Minibinder design against a bacterial enamine/imine deaminase

The binder covers a surface of bacterial enamine/imine deaminase made up of a proline-rich loop near the N-terminus, a helical stretch bearing basic and hydrophobic side chains, and the loop and strand that follow it. The binder is a 74-residue miniprotein that meets this surface with its three strands, a loop and its second helix.

Target sequence: MPRTVLPEGWPRPRGYANGMAARGELLAIAGQIGWNSNEQIESDGFSDQFRQALANVVAVVEAAGGRVTDIISLTIYVTDKREYVSEITQVGKIYRELLGKHFPSMALVGVSELLEDRARVEIQGLAVLTSAEESP

Starting binder sequence: MSEVERLMEGLKAKLKAKGYDASAVQRGYKVTIGIVDKDGDFALPLQIESPTEKDLTAELKELIELILKQFVNN

Predicted complex (target, then binder):
């Protein structure tokens, strides 16, 4: 079970954690872009790509026998921070649909480009699998 | 109160008036903004990091305007 970590005296974050700690099997999740299982980007829409990219992260966790609450860290790369903000309410709904109220440690940063020309978002993660055998 | 602090406090107050709770935390030249509604149906961070405080302030002003437009005009 991951525990949220907040240094004494720091403001309480909303919608993310400053740290998460867990014991178990470490799963590194390669950056996922918004493409389907055939590696085809089906939409140029930012929110559609965010949905697919985050769903791909979840798919890797589940393939390893984990669940979304095992995710302790996400790093989100976007090619246009203004685009992310302009769609932030739709992105938030997608996040809730896929991860519920699980708020891992996160970074979201703008990059000049992603390796795949049409990609607008890439999500990299870390998980700690504690549910693979049952309760810790 | 610095200009960054004033901008962050203004953002939090305006979001609260629309039913959203928010955090805005500065560490050096990085600001992390988190927004949730009271039911937890919306929750995502936005991080801004710049080489200087002037650049951070300029970027923060622009992004706050976009955030408020999303929640006022939506």
């Amino acid at each position: 079970m991951p525990r949220t970590v907040l240094p004494e005296g720091w403001p309480r974050p909303r919608g993310y954690a400053n740290g998460m700690a867990a014991r178990g099997e470490l799963l590194a999740i390669a950056g996922q872009i918004g493409w389907n299982s055939n590696e085809q980007i089906e939409s140029d829409g930012f929110s559609d790509q965010f949905r697919q990219a985050l769903a791909n992260v979840v798919a890797v966790v589940e393939a390893a026998g984990g669940r979304v609450t095992d995710i302790i860290s996400l790093t989100i790369y976007v090619t246009d921070k203004r685009e992310y903000v302009s769609e932030i309410t739709q992105v938030g709904k997608i996040y809730r649909e896929l991860l519920g109220k699980h708020f891992p440690s996160m970074a979201l940063v703008g990059v000049s480009e992603l390796l795949e020309d049409r990609a607008r978002v890439e999500i990299q993660g870390l998980a700690v699998l504690t549910s693979a055998e049952e309760s810790p | 109160m610095s200009e960054v602090e004033r901008l962050m406090e203004g953002l939090k107050a305006k979001l609260k008036a629309k039913g959203y709770d928010a955090s805005a935390v500065q560490r050096g030249y990085k600001v992390t903004i988190g927004i949730v509604d009271k039911d937890g149906d919306f929750a995502l961070p936005l991080q801004i990091e710049s080489p200087t405080e002037k650049d951070l302030t300029a970027e923060l002003k622009e992004l706050i305007e976009l955030i408020l437009k999303q929640f006022v005009n939506n």

All structures and effects on binding described here are computed rather than measured, and may be mistaken. Each step makes one swap in the parent sequence, meaning the best design so far, and is compared with it. Only swaps with a predicted gain are carried forward.

1. G40D is predicted to be neutral. The glycine, in a binder loop, only grazes target R96 and K101. Aspartate forms a salt bridge with K101 and a backbone hydrogen bond to R96, but binder D39 loses its hydrogen bond to K101, and binder F42 leaves target I88 and T89. These changes may cancel out.

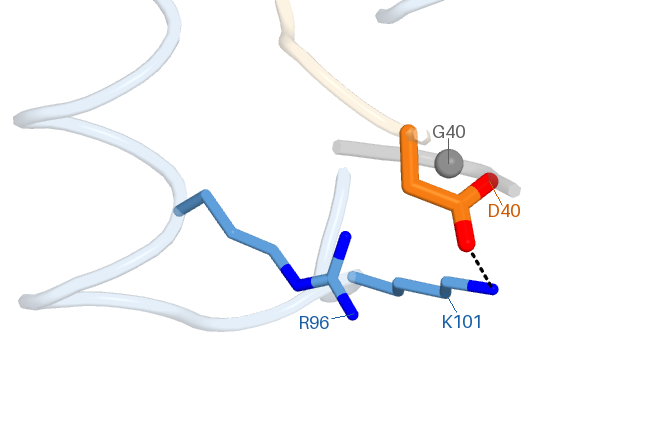
G40D, with the old residue in gray, the new side chain in orange, and target R96 and K101 in blue. Here and below, any dashes link polar atoms that lie close in one sampled model; some don't hold up in repeat predictions, and the text doesn't count them.

2. D21T leaves computed binding about the same. On the binder's first strand, threonine still rests against target R14 but gives up the aspartate's salt bridge to it. That bridge appears dispensable, although a shift of binder F42 toward target G15, Y95 and F103 could be compensating.

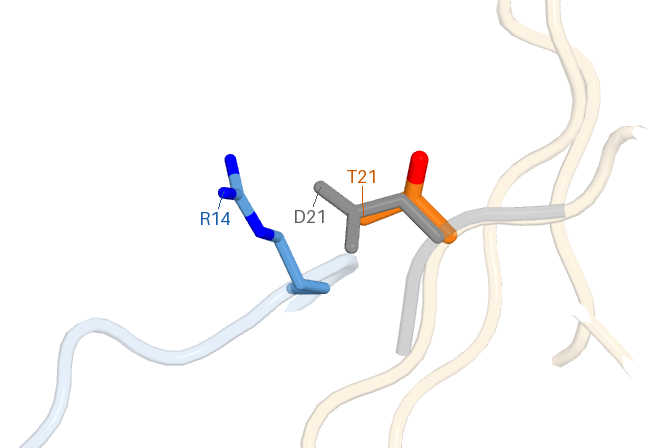
D21T beside target R14.

3. P45F is predicted to be beneficial. The proline, on the binder's third strand, contacts target Y16 and M106 and makes a backbone hydrogen bond to Y84. Phenylalanine keeps these and also reaches target A107 and L108, so its ring probably fills this hydrophobic site more fully. The swap enters the parent sequence.

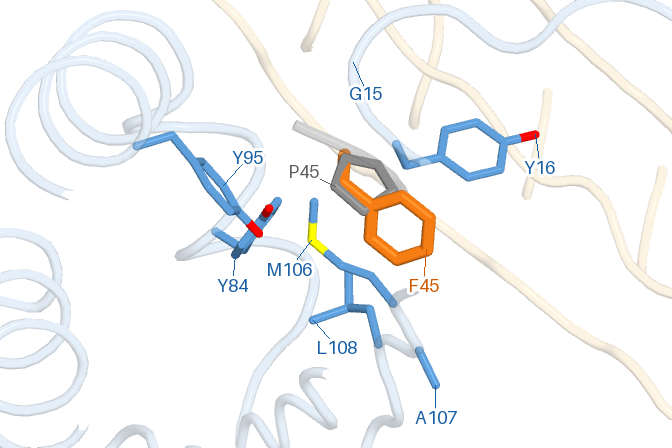
P45F among target Y16, Y84, M106, A107 and L108.

4. L46W is expected to reduce affinity. Leucine at this third-strand position lies against target Y84 and V85, whereas the tryptophan variant cannot be placed reliably on the target. The indole may be a poor match for a surface that suits a smaller aliphatic group.

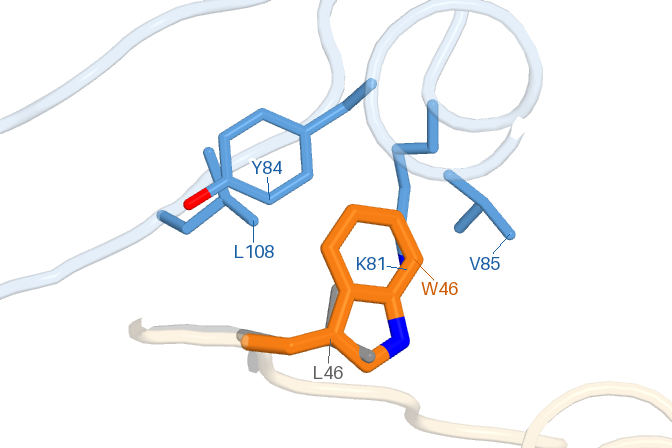
L46W with target K81, Y84, V85 and L108.

5. A22D brings a large predicted loss. The first-strand alanine only brushes target R14, and with aspartate the model finds no dependable binding arrangement. The contacts do not explain the loss, though aspartate's charge and low strand propensity might disturb the binder's sheet.

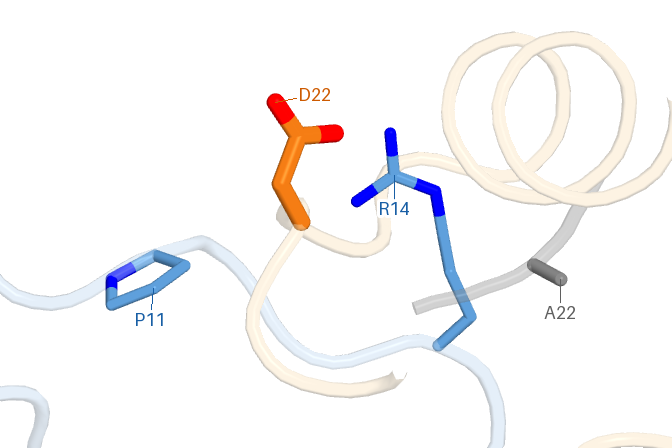
A22D laid onto the earlier design's pose, near target P11 and R14.

6. Q70N makes no appreciable difference to computed binding. Glutamine, in the binder's second helix, hydrogen bonds to the backbone of target S86 and touches I88. The shorter asparagine lacks that bond but lies against both residues, which seems to suffice.

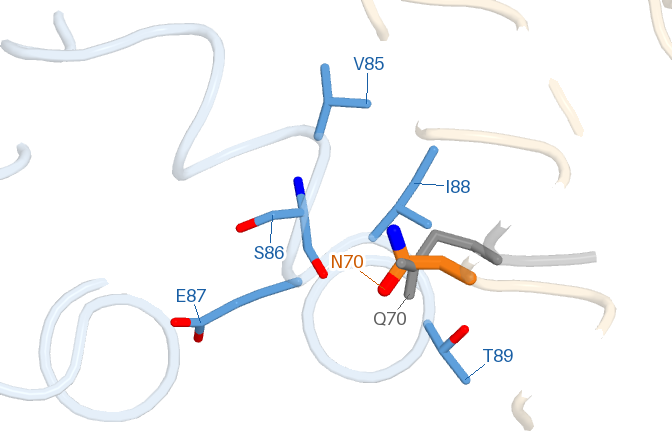
Q70N alongside target V85, S86, I88 and T89.

7. S23Q is neutral in the prediction. The first-strand serine hydrogen bonds to the backbone of target R14, while the longer glutamine bonds to that of R12. Both contact target P13 and R14, so this looks like an even trade along the same loop.

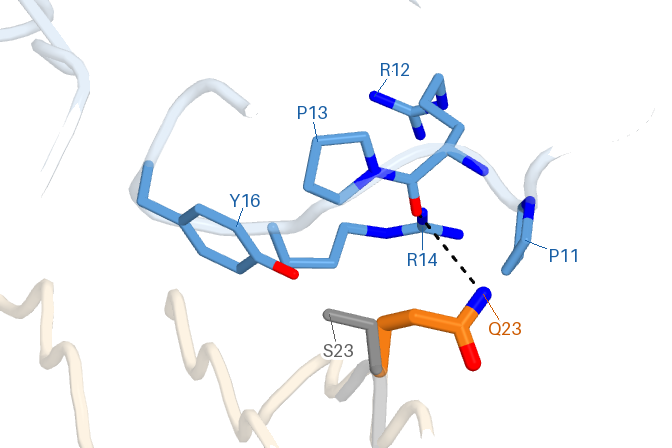
S23Q next to target R12, P13 and R14.

8. With Q70K, expected affinity holds steady. Like glutamine, lysine donates a hydrogen bond to the backbone of target S86 and touches I88, and it also leans on S86. Together with step 6, this suggests that the position accepts polar side chains of differing length and charge.

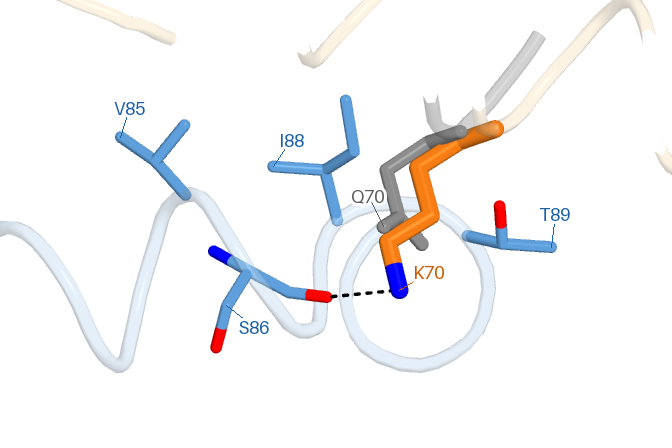
Q70K with target V85, S86, I88 and T89.

9. L46H is predicted to be deleterious. Histidine keeps leucine's contact with target V85 but exchanges Y84 for L108, and binder E62 no longer nestles against target R82. Since tryptophan also fares worse here, the site probably prefers a branched aliphatic side chain to a flat ring.

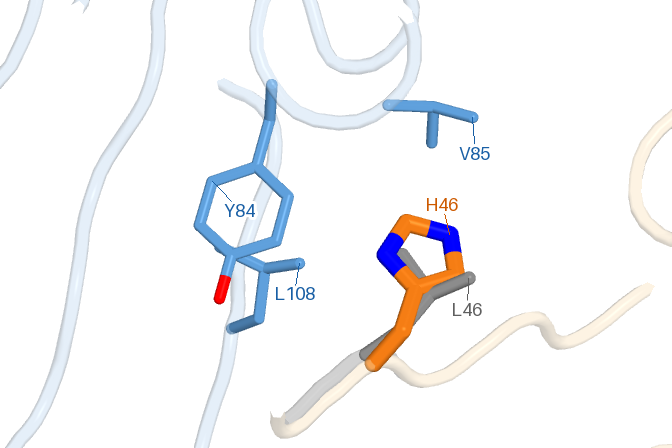
L46H near target Y84, V85 and L108.

10. E59D is predicted to be neutral. Glutamate in the binder's second helix forms a salt bridge with target K81, while the shorter aspartate makes no lasting contact with the target. The bridge apparently adds little, as is common where water competes for charged groups.

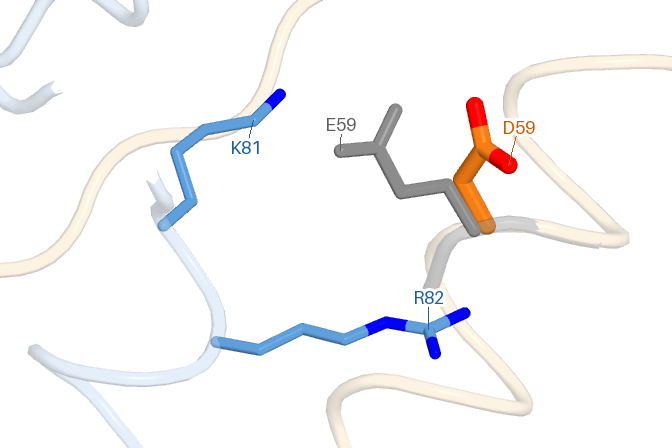
E59D with target K81 and R82.

11. Computed binding goes down with G34Y. The second-strand glycine scarcely meets target R14 and Y16. Tyrosine contacts these and P13, and hydrogen bonds to the backbone of R12. However, binder S23 loses its contact with P13 and its hydrogen bond to R14, and binder D21 stops resting on R14. The ring may crowd the target loop away from the binder's first strand.

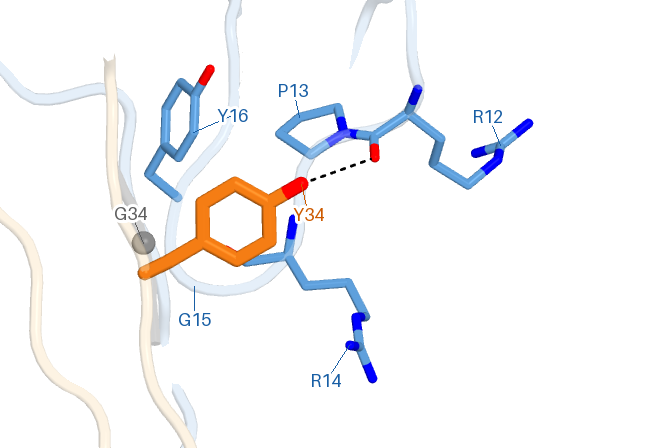
G34Y beside target R12, P13, R14 and Y16.

12. G34L gives a predicted loss. Where glycine sits just within reach of target R14 and Y16, leucine leaves the binder's placement uncertain. An aromatic and an aliphatic replacement both fare worse, which suggests little room for bulk here.

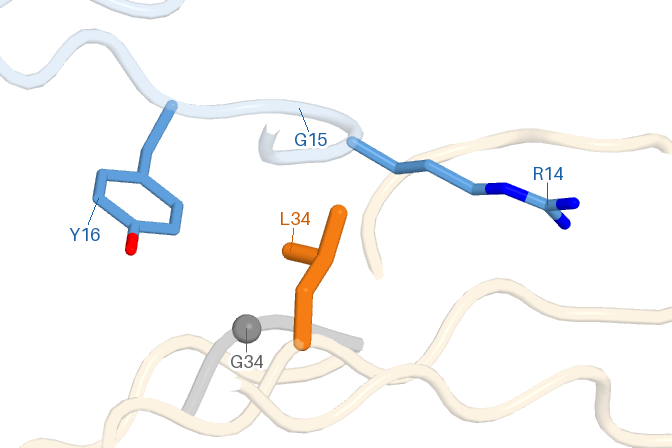
G34L with target R14, G15 and Y16.

13. T57I is expected to enhance affinity. Neither threonine nor isoleucine at this second-helix position stays in contact with the target. Elsewhere, binder F42 moves from target T89 and G92 to G15, Y95 and M106. The effect is presumably indirect, perhaps through the binder's own packing, but the contacts do not establish a cause. The parent sequence now carries P45F/T57I.

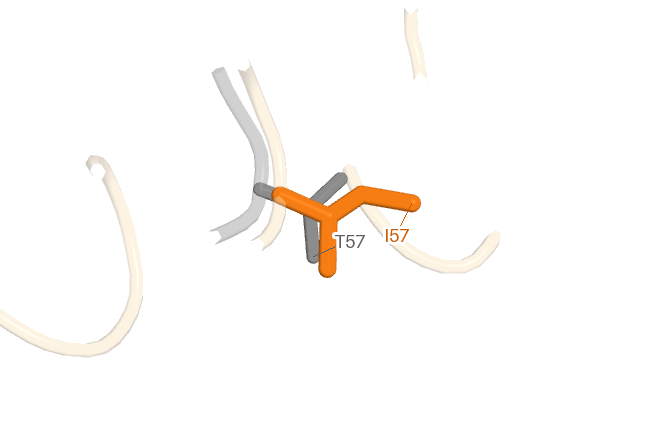
T57I, with no target residue close enough to be drawn.

14. G40Y is predicted to be strongly deleterious. The loop glycine lightly touches target K101 and F103, while tyrosine lies against both and adds a backbone hydrogen bond to R96. Meanwhile binder V36, D41 and F42 lose packing against target F103, R96 and G15, respectively. Aspartate is tolerated here in step 1, so the likelier problem is the ring displacing its neighbours, rather than a strict need for glycine.

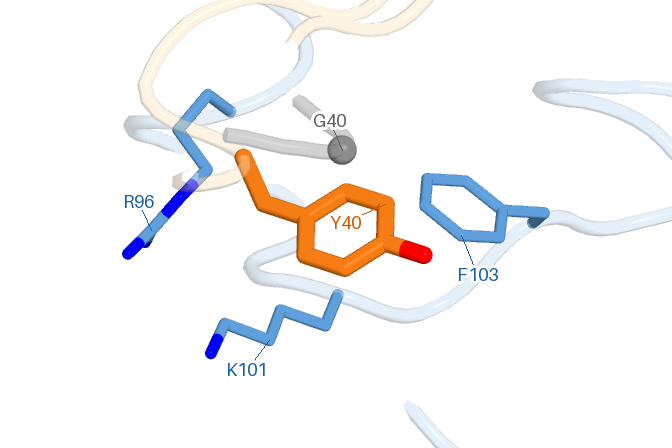
G40Y among target R96, K101 and F103.

15. Computed binding goes down sharply with F45W. Phenylalanine fits against target Y16, M106, A107 and L108, but the tryptophan variant yields no trustworthy model of the complex. The site seems to have room for more than proline, yet not for a fused double ring.

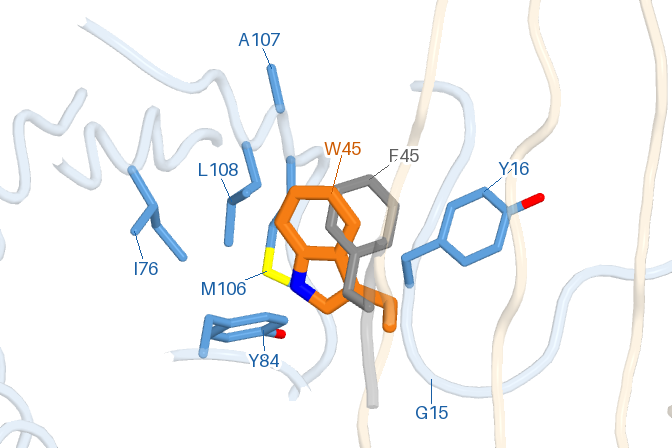
F45W with target Y16, I76, Y84, M106, A107 and L108.

16. D41N produces a large predicted gain. In the binder loop, aspartate forms salt bridges with target R96 and K101, while asparagine simply rests against R96. Binder F42 also trades target G15 for G92, and binder L44 leaves target Y84. These contacts do not readily explain the gain, though a neutral amide may cost less to withdraw from water or ease repulsion from binder D39. The swap joins the parent sequence.

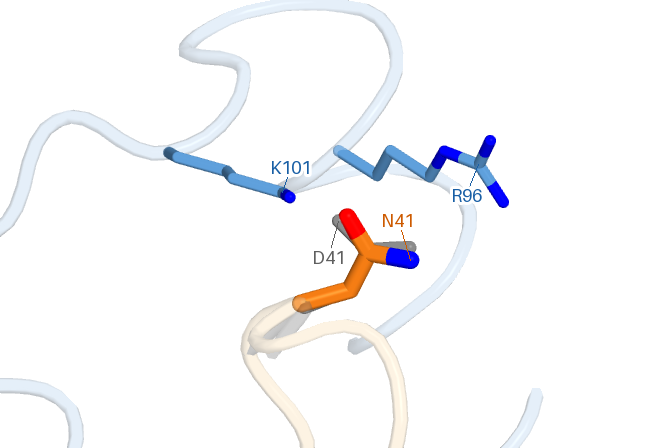
D41N beside target R96 and K101.

17. K54E is expected to reduce affinity. Neither side chain at this second-helix position makes a persistent target contact, and the only change is that binder L44 regains target Y84. The contacts leave the loss unexplained, although the charge reversal might act within the binder.

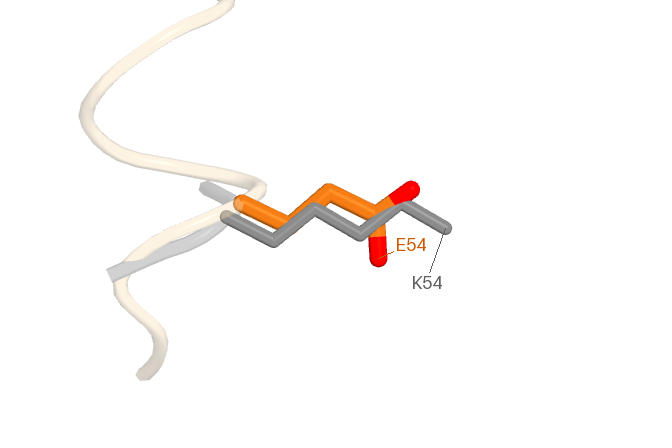
K54E, with no target residue near enough to show.

The best design overall is P45F/T57I/D41N. Its predicted binding is far better than that of the starting design, and its interface is modelled with confidence.

Final binder sequence: MSEVERLMEGLKAKLKAKGYDASAVQRGYKVTIGIVDKDGNFALFLQIESPTEKDLIAELKELIELILKQFVNN

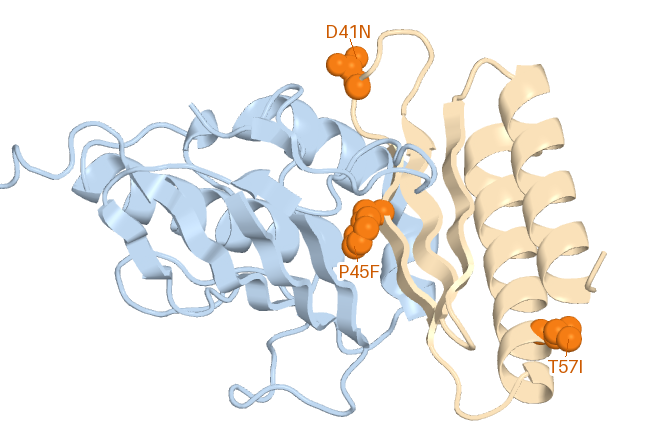
The final complex, with the target in pale blue, the binder in pale orange, and the P45F/T57I/D41N side chains as orange spheres.

Against this target, the predictions favor a binder strand with closely sized hydrophobic side chains. Binder position 45 does best with phenylalanine, which covers target Y16, M106, A107 and L108, and position 46 with leucine against target Y84 and V85. They also favor neutral asparagine over aspartate at binder position 41, even beside basic target R96. Away from the interface, isoleucine is preferred to threonine at binder position 57, and lysine to glutamate at 54.

The polar contacts at binder positions 21, 23, 59 and 70 tolerate the polar replacements tried, even when a salt bridge disappears. The predictions argue against tryptophan at binder position 45, tryptophan or histidine at 46, and aspartate in place of the alanine at 22. They also favor keeping binder positions 34 and 40 small, since tyrosine at either makes new contacts while its neighbours lose theirs.